# Lecture notes: designing an antibody Fv against an IraD/Gp25-like protein

The target is an IraD/Gp25-like domain-containing protein from Gammaproteobacteria.

Target sequence: MQGMNNETGKVIDSVSHLKQSIIDIITTPIGSRVMRRDYGCGLFSLIDSPVNATLIAGIRTSVIEALDRYEPRVKVRKVEVNSIESGVISISLEALYLLENRMFTLEDLKVEQR

Starting antibody Fv, heavy chain (VH) and light chain (VL): VH: QVQLQESGAELVRPGASVKLSCKASGYAVTDYSMNWVKQRPGQGLEWIGNILTDESNINYNQKFKDKATLTVDKSSNTAYIQLSSPTSEDSAVYYCTRMGTILDYWGQGTTLTVSA VL: DIQLTQSPALMSASPGEKVTMTCSASSSVDDAYWYQQKPRSSPKPWIYLTDELASGVPARFSGSGSGTSYSLTISSMEAEDAATYYCQQDIDLTSTFGGGTKLELK

Modelled complex:
Amino acid sequence: MQGMNNETGKVIDSVSHLKQSIIDIITTPIGSRVMRRDYGCGLFSLIDSPVNATLIAGIRTSVIEALDRYEPRVKVRKVEVNSIESGVISISLEALYLLENRMFTLEDLKVEQR
Amino acid sequence: QVQLQESGAELVRPGASVKLSCKASGYAVTDYSMNWVKQRPGQGLEWIGNILTDESNINYNQKFKDKATLTVDKSSNTAYIQLSSPTSEDSAVYYCTRMGTILDYWGQGTTLTVSA
Amino acid sequence: DIQLTQSPALMSASPGEKVTMTCSASSSVDDAYWYQQKPRSSPKPWIYLTDELASGVPARFSGSGSGTSYSLTISSMEAEDAATYYCQQDIDLTSTFGGGTKLELK
């Protein structure tokens, strides 16, 4: 499903709107939206935790739970935590667009902690 | 709160078509793939099929393609499974369950008994 | 169609014992998914994406595997772990369940 941005006339990749939604969900802390306080991702509550396998598993779980709740058009196939550095988490993700049975990836999504 | 509420137990005669329902609350039933699973007494789980959005997006286990018909009704937020020409082999508990990354919410199950 | 064979079909373990059960696929799959079911109850999501614990699942559970061979491990059996465990795969927008492993408390 390819879309058309009528204001610019550019052809938009059929998964680009899914990628935009995924980025918004993952980069929004739960409780930060005035009109949707439950919207977002729980990974931000893991700030200040020691970097170890437990933290990495918690980040993956938080991402999967957020996407399952707020982006039902995709099924998560893989979540990798590429790096955790002071203030920045890098995540790569593989997902299936269910209606088109089409895999896509988001690589090196950087989530900044403030 | 996501919940799946299935219809009550059914006792049917062989050959009498039956339709079971699964009412979703806490989300729109058309937003997630709704899956149906059969379990005979003392037996394992058997996937029947799923429906996403409407009848143009259905996948069936080949074993059930001539037995089961899956539908959804957006206005009542309810998914249905219809079983044609039931036999004693169709006596089982039927679950509806929603697909996220895993089948994350399950109905309580509907017991179907096909009398001899 | 991909078929999943779980082994053993039935097993017992005493409290504190390590438990391992397996799920073998007839051809390569991307991941295994696991469900716990107790009598007269609906299945519960347990492990997804091979090794991710579902919410509320005790840390003594783990999953592993790739290709055609997957496993669920309990590092130390507890009485509440007695249940039937099912593996699942869902390649190509369809699903297959294994036949289940019934785990009993010895």

Nothing here was tested at the bench: the structures and every effect on binding are model predictions. Residues are numbered sequentially along each chain, not by an antibody scheme.

## 1. Heavy-chain p.Asp31Arg

The first mutant carried one substitution, heavy-chain p.Asp31Arg in CDR-H1. It performed on a par with the starting design in silico, so the start remained the best design so far. Asp31 had rested against the target's Pro72, and Arg31 did the same. The swap reversed the charge and lengthened the side chain, but proline carries no charge to reward either version, which may be why little changed.

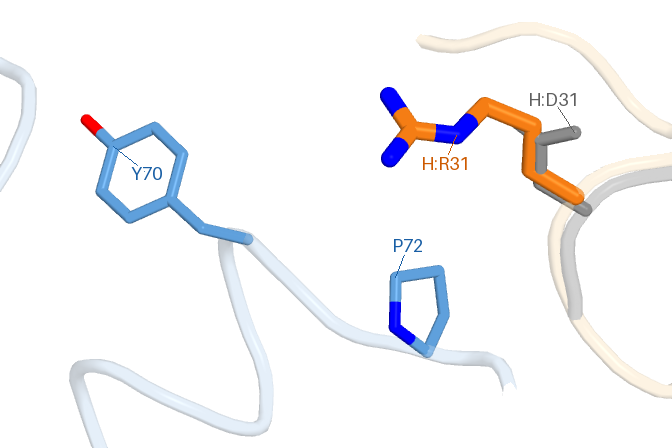
Heavy-chain p.Asp31Arg in close-up, with the old side chain in gray, the new one in orange, and the target's Tyr70 and Pro72 in blue. The close-ups each come from a single predicted structure, whose polar contacts are dashed; the text goes by what most predictions agree on, which may be fewer bonds.

## 2. Heavy-chain p.Leu52Tyr with heavy-chain p.Met99Glu

This mutant combined p.Leu52Tyr in CDR-H2 with p.Met99Glu in CDR-H3, both in the heavy chain. It outperformed the starting design in silico and became the best design so far. Tyr52 kept the contacts that Leu52 had made with the target's Leu98 and Leu99. At position 99, the methionine had hardly reached the target's Lys75, whereas Glu99 formed a salt bridge with it. Pairing opposite charges is a plausible source of the gain, but the two substitutions arrived together and their shares cannot be separated here.

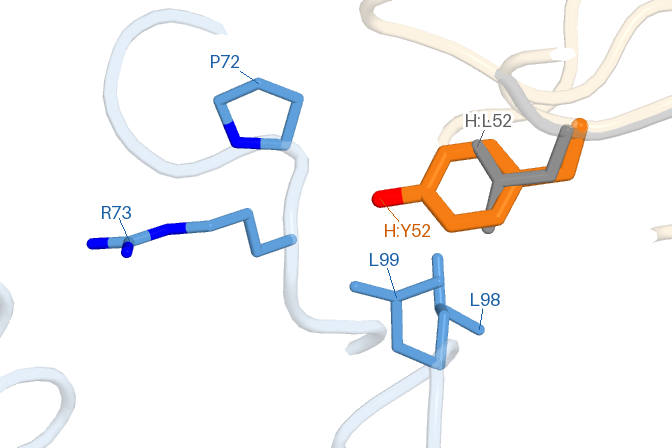
Heavy-chain p.Leu52Tyr in close-up, shown with the target's Pro72, Arg73, Leu98 and Leu99.

## 3. Heavy-chain p.Tyr32Ile with light-chain p.Leu93Ala

Here p.Tyr32Ile in CDR-H1 of the heavy chain was paired with p.Leu93Ala in CDR-L3 of the light chain. The mutant was expected to be a far weaker binder than the best design so far, which was therefore kept. Tyr32 had used its side chain to hydrogen-bond to the target backbone at Asp68 and Arg69 while also lying against Pro72. Ile32 kept only the Pro72 contact, since its hydrocarbon side chain cannot hydrogen-bond. In the light chain, Leu93 had touched the target's Asn101, and Ala93 made no lasting contact. A new contact between heavy-chain Thr101 and the target's Val76 did not make up for these losses. The missing hydrogen bonds are a likely cause, though this mutant alone cannot rule out a contribution from position 93.

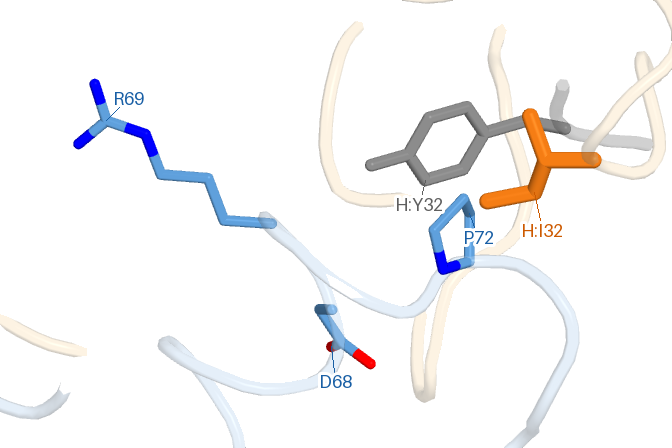
Heavy-chain p.Tyr32Ile in close-up, shown with the target's Asp68, Arg69 and Pro72.

## 4. Light-chain p.Glu52Asp

The next mutant had a single substitution in CDR-L2, light-chain p.Glu52Asp. It was expected to bind about as well as the best design so far, which stayed in place. Glu52 had formed a salt bridge with the target's Arg60, and the shorter Asp52 preserved it while also touching Ile64. Nearby, heavy-chain Thr101 gained contacts with Val76, and the backbone of light-chain Leu53 gained a hydrogen bond to Thr61. These extras brought no predicted benefit. The retained negative charge probably explains why the two versions were so alike.

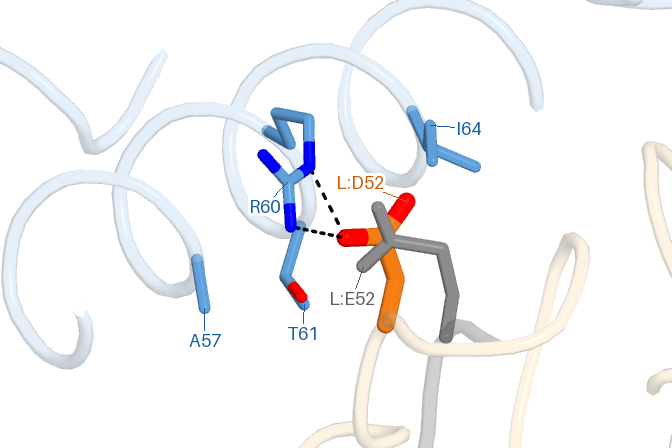
Light-chain p.Glu52Asp in close-up, shown with the target's Ala57, Arg60, Thr61 and Ile64.

## 5. Light-chain p.Asp31Asn

Light-chain p.Asp31Asn, in CDR-L1, was made alone. In silico it outperformed the best design so far and took its place. Asp31 had only grazed the target's Arg77, while the side chain of Asn31 hydrogen-bonded to that residue's backbone. Other contacts appeared too: heavy-chain Glu99 lay against Lys75, light-chain Leu49 reached Val76, and light-chain Glu52 hydrogen-bonded to Thr61. The new polar contact from the uncharged asparagine may account for part of the improvement.

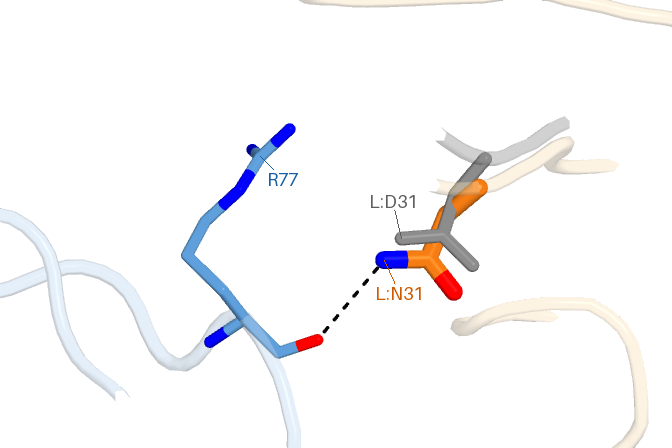
Light-chain p.Asp31Asn in close-up, shown with the target's Arg77.

## 6. Heavy-chain p.Asp31Arg, on the new background

Heavy-chain p.Asp31Arg was then made again, this time on the improved design. The mutant was expected to be neither a stronger nor a weaker binder, and the best design so far did not change. Asp31 now only skimmed the target's Pro72, and Arg31 settled more firmly against it. The added contact was with an uncharged residue, so the arginine's charge probably had little to work with there.

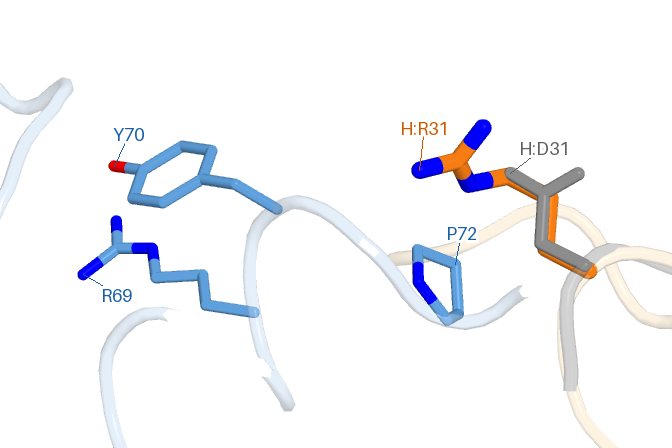
Heavy-chain p.Asp31Arg in close-up, shown with the target's Arg69, Tyr70 and Pro72.

## 7. Heavy-chain p.Thr53Val with light-chain p.Asn31Tyr

This mutant joined p.Thr53Val in CDR-H2 of the heavy chain to p.Asn31Tyr in CDR-L1 of the light chain. It underperformed the best design so far in silico and was not carried forward. At heavy-chain position 53, threonine and valine alike only brushed the target's Leu99. Tyr31 kept the hydrogen bond to the backbone of Arg77 and added contact with that residue, and light-chain Tyr33 gained a hydrogen bond to it as well. Elsewhere, light-chain Leu49 lost its contacts with Ile64 and Val76, and heavy-chain Glu99 no longer lay against Lys75. The bulk of tyrosine may have cost more in neighboring contacts than it gained locally, but the paired substitutions leave that unproven.

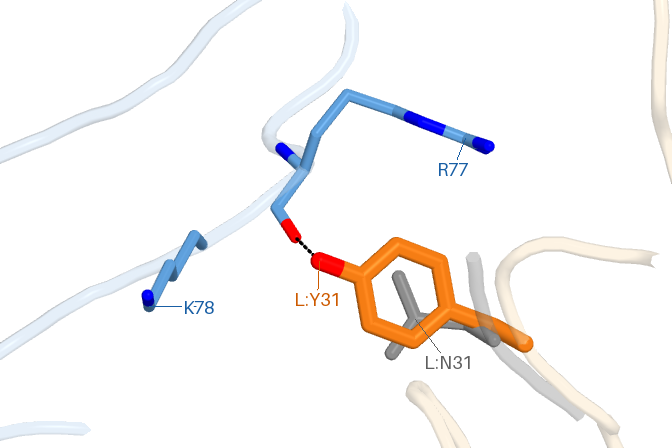
Light-chain p.Asn31Tyr in close-up, shown with the target's Arg77 and Lys78.

## 8. Light-chain p.Glu52Leu

Light-chain p.Glu52Leu returned to the CDR-L2 position of the fourth mutant, now with an uncharged side chain. This mutant was expected to be a stronger binder than the best design so far, and it replaced that design. The contacts alone would not have made this obvious. Glu52 had a salt bridge with the target's Arg60 and a hydrogen bond to Thr61, and both disappeared. Leu52 instead lay against Ala57 and Arg60, while light-chain Leu49 lost its contact with Val76. One possible reason is that a nonpolar side chain suits the nonpolar Ala57 better than a charged one does.

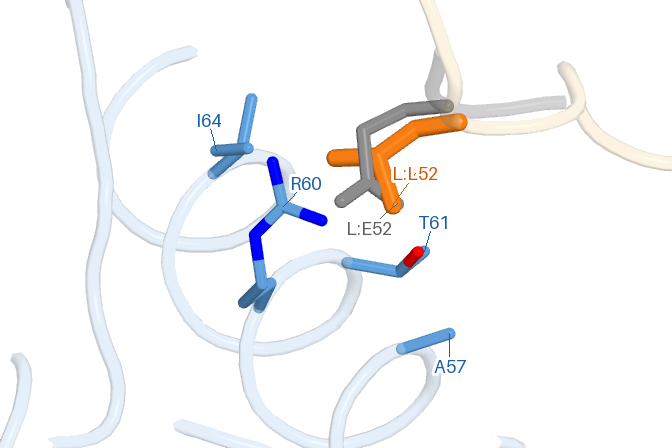
Light-chain p.Glu52Leu in close-up, shown with the target's Ala57, Arg60, Thr61 and Ile64.

## 9. Light-chain p.Tyr33Glu

In CDR-L1, light-chain p.Tyr33Glu was made alone. Its in silico performance matched that of the best design so far, which was retained. Tyr33 had made only marginal contact with the target's Arg77, and Glu33 made no lasting contact at all. Although glutamate and arginine carry opposite charges, no salt bridge was modelled between them. With so little contact to lose, a flat result is unsurprising.

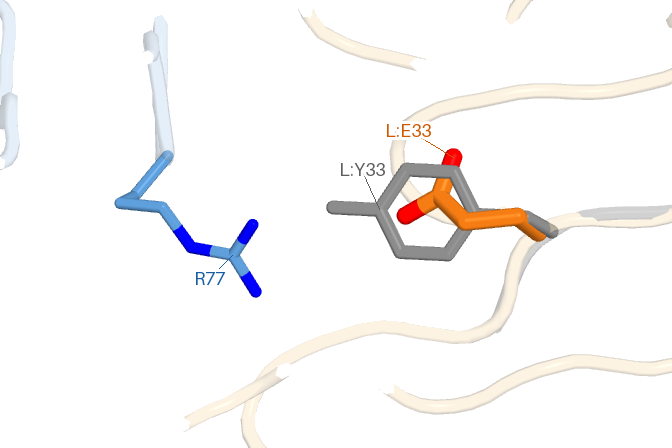
Light-chain p.Tyr33Glu in close-up, shown with the target's Arg77.

## 10. Light-chain p.Leu93Met

Light-chain p.Leu93Met exchanged one nonpolar CDR-L3 side chain for another. The mutant was expected to bind with much the same strength as the best design so far, which was kept. Leu93 had touched the target's Asn101, and Met93 reached Leu96 and Leu98 as well. The wider contact did not translate into a predicted gain, and the contacts do not show why.

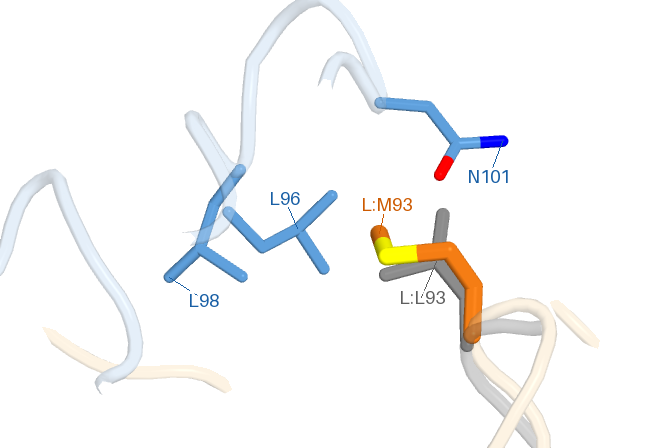
Light-chain p.Leu93Met in close-up, shown with the target's Leu96, Leu98 and Asn101.

## 11. Light-chain p.Leu93Gly

At the same position, light-chain p.Leu93Gly removed the side chain altogether. In silico, this mutant neither outperformed nor underperformed the best design so far, so nothing was carried forward. The contact with the target's Asn101 vanished, apparently at little cost, perhaps because a nonpolar leucine gains little from a polar asparagine. The result also makes p.Leu93Ala a less likely culprit in the third mutant, although that one was built on an earlier background.

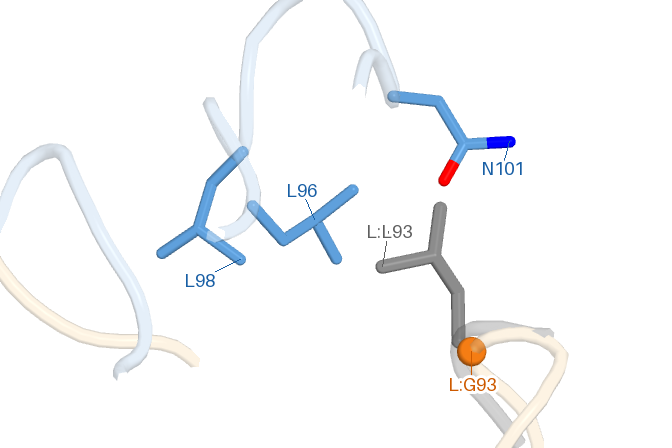
Light-chain p.Leu93Gly in close-up, shown with the target's Leu96, Leu98 and Asn101.

## 12. Heavy-chain p.Glu55Tyr with light-chain p.Leu52Glu

This mutant paired p.Glu55Tyr in CDR-H2 of the heavy chain with p.Leu52Glu in CDR-L2 of the light chain, the latter restoring the original residue. It was expected to be a weaker binder, and the best design so far stood. Tyr55 gained contact with the target's Leu99, where Glu55 had made none, but heavy-chain Tyr52 lost its own contact with Leu99. Glu52 recovered the salt bridge with Arg60 and the hydrogen bond to Thr61, giving up the contact with Ala57. The setback agrees with the earlier gain from leucine at light-chain position 52, but p.Glu55Tyr may have contributed.

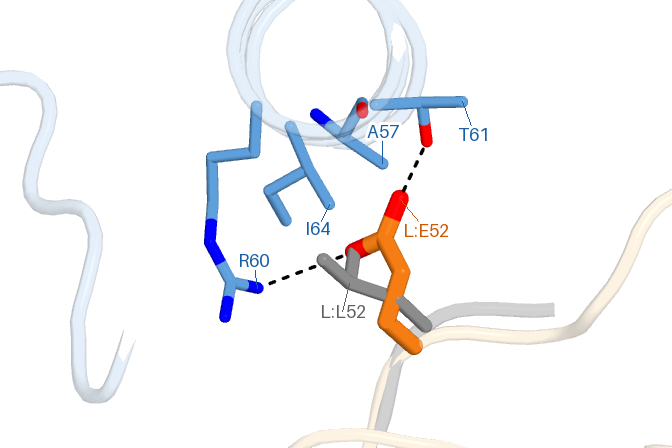
Light-chain p.Leu52Glu in close-up, shown with the target's Ala57, Arg60, Thr61 and Ile64.

## 13. Heavy-chain p.Tyr52Arg

Heavy-chain p.Tyr52Arg replaced an aromatic CDR-H2 side chain with a positively charged one. The mutant drew level with the best design so far in silico but did not displace it. Tyr52 had lain against the target's Leu98 and Leu99. Arg52 kept only Leu98, while its side chain hydrogen-bonded to the backbone of Pro72. The new polar contact may have offset the lost nonpolar one.

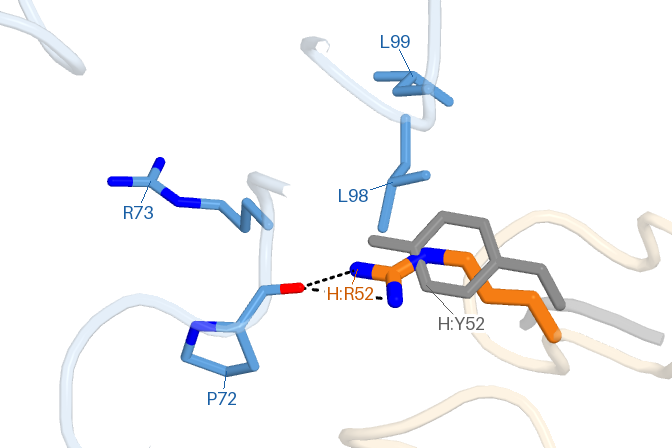
Heavy-chain p.Tyr52Arg in close-up, shown with the target's Pro72, Arg73, Leu98 and Leu99.

## 14. Heavy-chain p.Thr101Ile

Heavy-chain p.Thr101Ile, in CDR-H3, was expected to leave binding essentially unchanged, and the best design so far was kept. Thr101 had touched the target's Ile64 and hydrogen-bonded to Asp68 through both its backbone and its side chain. Ile101 kept the backbone hydrogen bond and the Ile64 contact, lost the side-chain hydrogen bond, and added contacts with Asp68 and Val76. Heavy-chain Glu99 also stopped lying against Lys75. Extra nonpolar contact may have balanced the lost polar one.

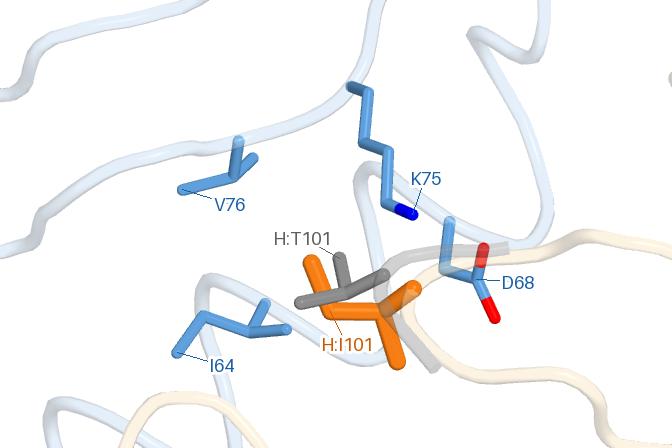
Heavy-chain p.Thr101Ile in close-up, shown with the target's Ile64, Asp68, Lys75 and Val76.

## 15. Heavy-chain p.Asp54Glu with light-chain p.Asp92Asn

Two loop substitutions were combined here: p.Asp54Glu in CDR-H2 of the heavy chain and p.Asp92Asn in CDR-L3 of the light chain. The mutant performed like the best design so far in silico, and that design was retained. Neither position had a lasting target contact before or after. The first substitution kept the negative charge and the second removed one, but neither side chain was placed to make much use of the difference.

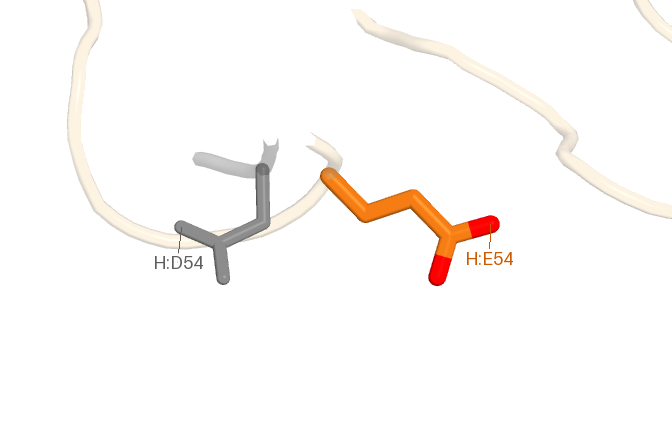
Heavy-chain p.Asp54Glu in close-up, with no target residue near enough to be drawn.

## 16. Heavy-chain p.Asn57Gln

Heavy-chain p.Asn57Gln lengthened a polar CDR-H2 side chain. No real change in binding was expected, and the best design so far stayed as it was. Asn57 had only just met the target's Leu99, while the side chain of Gln57 hydrogen-bonded to the backbone of Leu98. The extra length probably allowed that reach, but the contacts do not explain why the new bond brought no predicted gain.

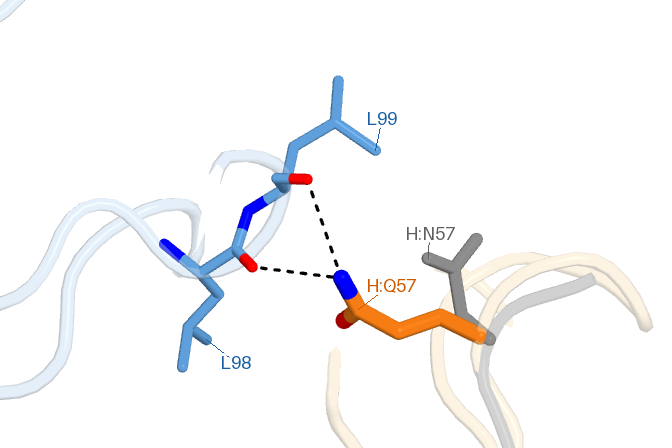
Heavy-chain p.Asn57Gln in close-up, shown with the target's Leu98 and Leu99.

## 17. Heavy-chain p.Asp31Val with light-chain p.Tyr48Ser

This mutant joined p.Asp31Val in CDR-H1 of the heavy chain to p.Tyr48Ser in the light-chain framework. It was expected to be about as strong a binder as the best design so far, which was not replaced. Val31 lay against the target's Pro72, which Asp31 had only skimmed. Tyr48 had touched Ile64, and the small Ser48 no longer did. Ile64 was also covered by light-chain Leu49 and heavy-chain Thr101 in the best design, which may have softened the loss.

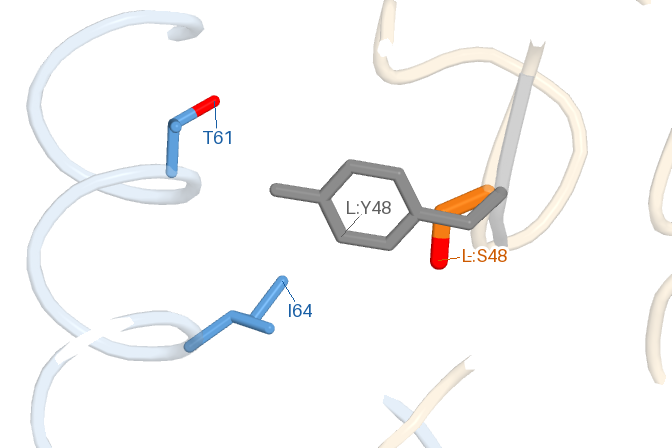
Light-chain p.Tyr48Ser in close-up, shown with the target's Thr61 and Ile64.

## The best design overall

The overall best was the eighth mutant. It carried heavy-chain p.Leu52Tyr and p.Met99Glu with light-chain p.Asp31Asn and p.Glu52Leu, and was predicted to be a far stronger binder than the starting design.

Final design, heavy chain and light chain: VH: QVQLQESGAELVRPGASVKLSCKASGYAVTDYSMNWVKQRPGQGLEWIGNIYTDESNINYNQKFKDKATLTVDKSSNTAYIQLSSPTSEDSAVYYCTREGTILDYWGQGTTLTVSA VL: DIQLTQSPALMSASPGEKVTMTCSASSSVDNAYWYQQKPRSSPKPWIYLTDLLASGVPARFSGSGSGTSYSLTISSMEAEDAATYYCQQDIDLTSTFGGGTKLELK

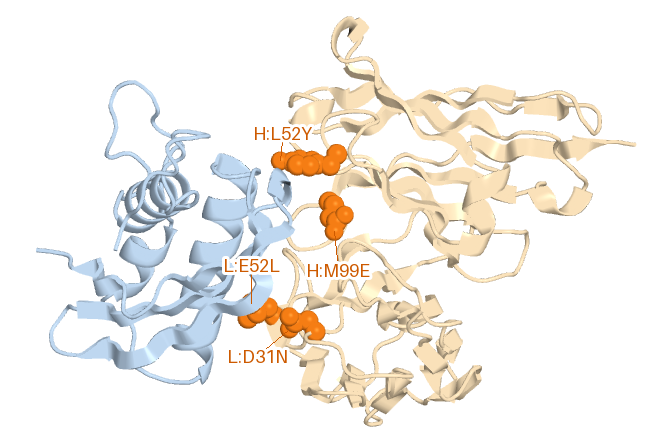
The whole final complex, with the target in pale blue, the binder in pale orange, and the side chains that differ from the start as orange spheres.

## What this target wants from a binder

The predictions favored a tyrosine at heavy-chain position 32, able to hydrogen-bond to the target backbone at Asp68 and Arg69. Replacing it coincided with the largest predicted loss, although a second substitution was present. They also favored a negative charge at heavy-chain position 99, facing Lys75, with the caution that p.Met99Glu was only tried alongside p.Leu52Tyr. Position 52 of that chain was tolerant: tyrosine and arginine ranked alike.

In the light chain, the predictions favored a small, uncharged polar residue at position 31. Asparagine beat aspartate there on its own, while tyrosine fared worse in a paired mutant. At position 52, leucine beside Ala57 was preferred to glutamate, even at the cost of a salt bridge. Light-chain Asp51 still paired with Arg60 in the final model, and Asp30 and Asp90 also faced positive target residues. Those three aspartates were never varied, so keeping them is a sensible inference, not a tested result.

Several positions gave little return. Heavy-chain position 31 tolerated aspartate and arginine, and light-chain position 93 tolerated leucine, methionine and glycine. Added contacts at such places did not reliably improve the prediction. The main things to avoid were losing the hydrogen-bonding side chain at heavy-chain position 32 and, more tentatively, putting a bulky residue at light-chain position 31. Heavy-chain Asp104, which sits close to the like-charged Asp68, was never changed and remains an open question.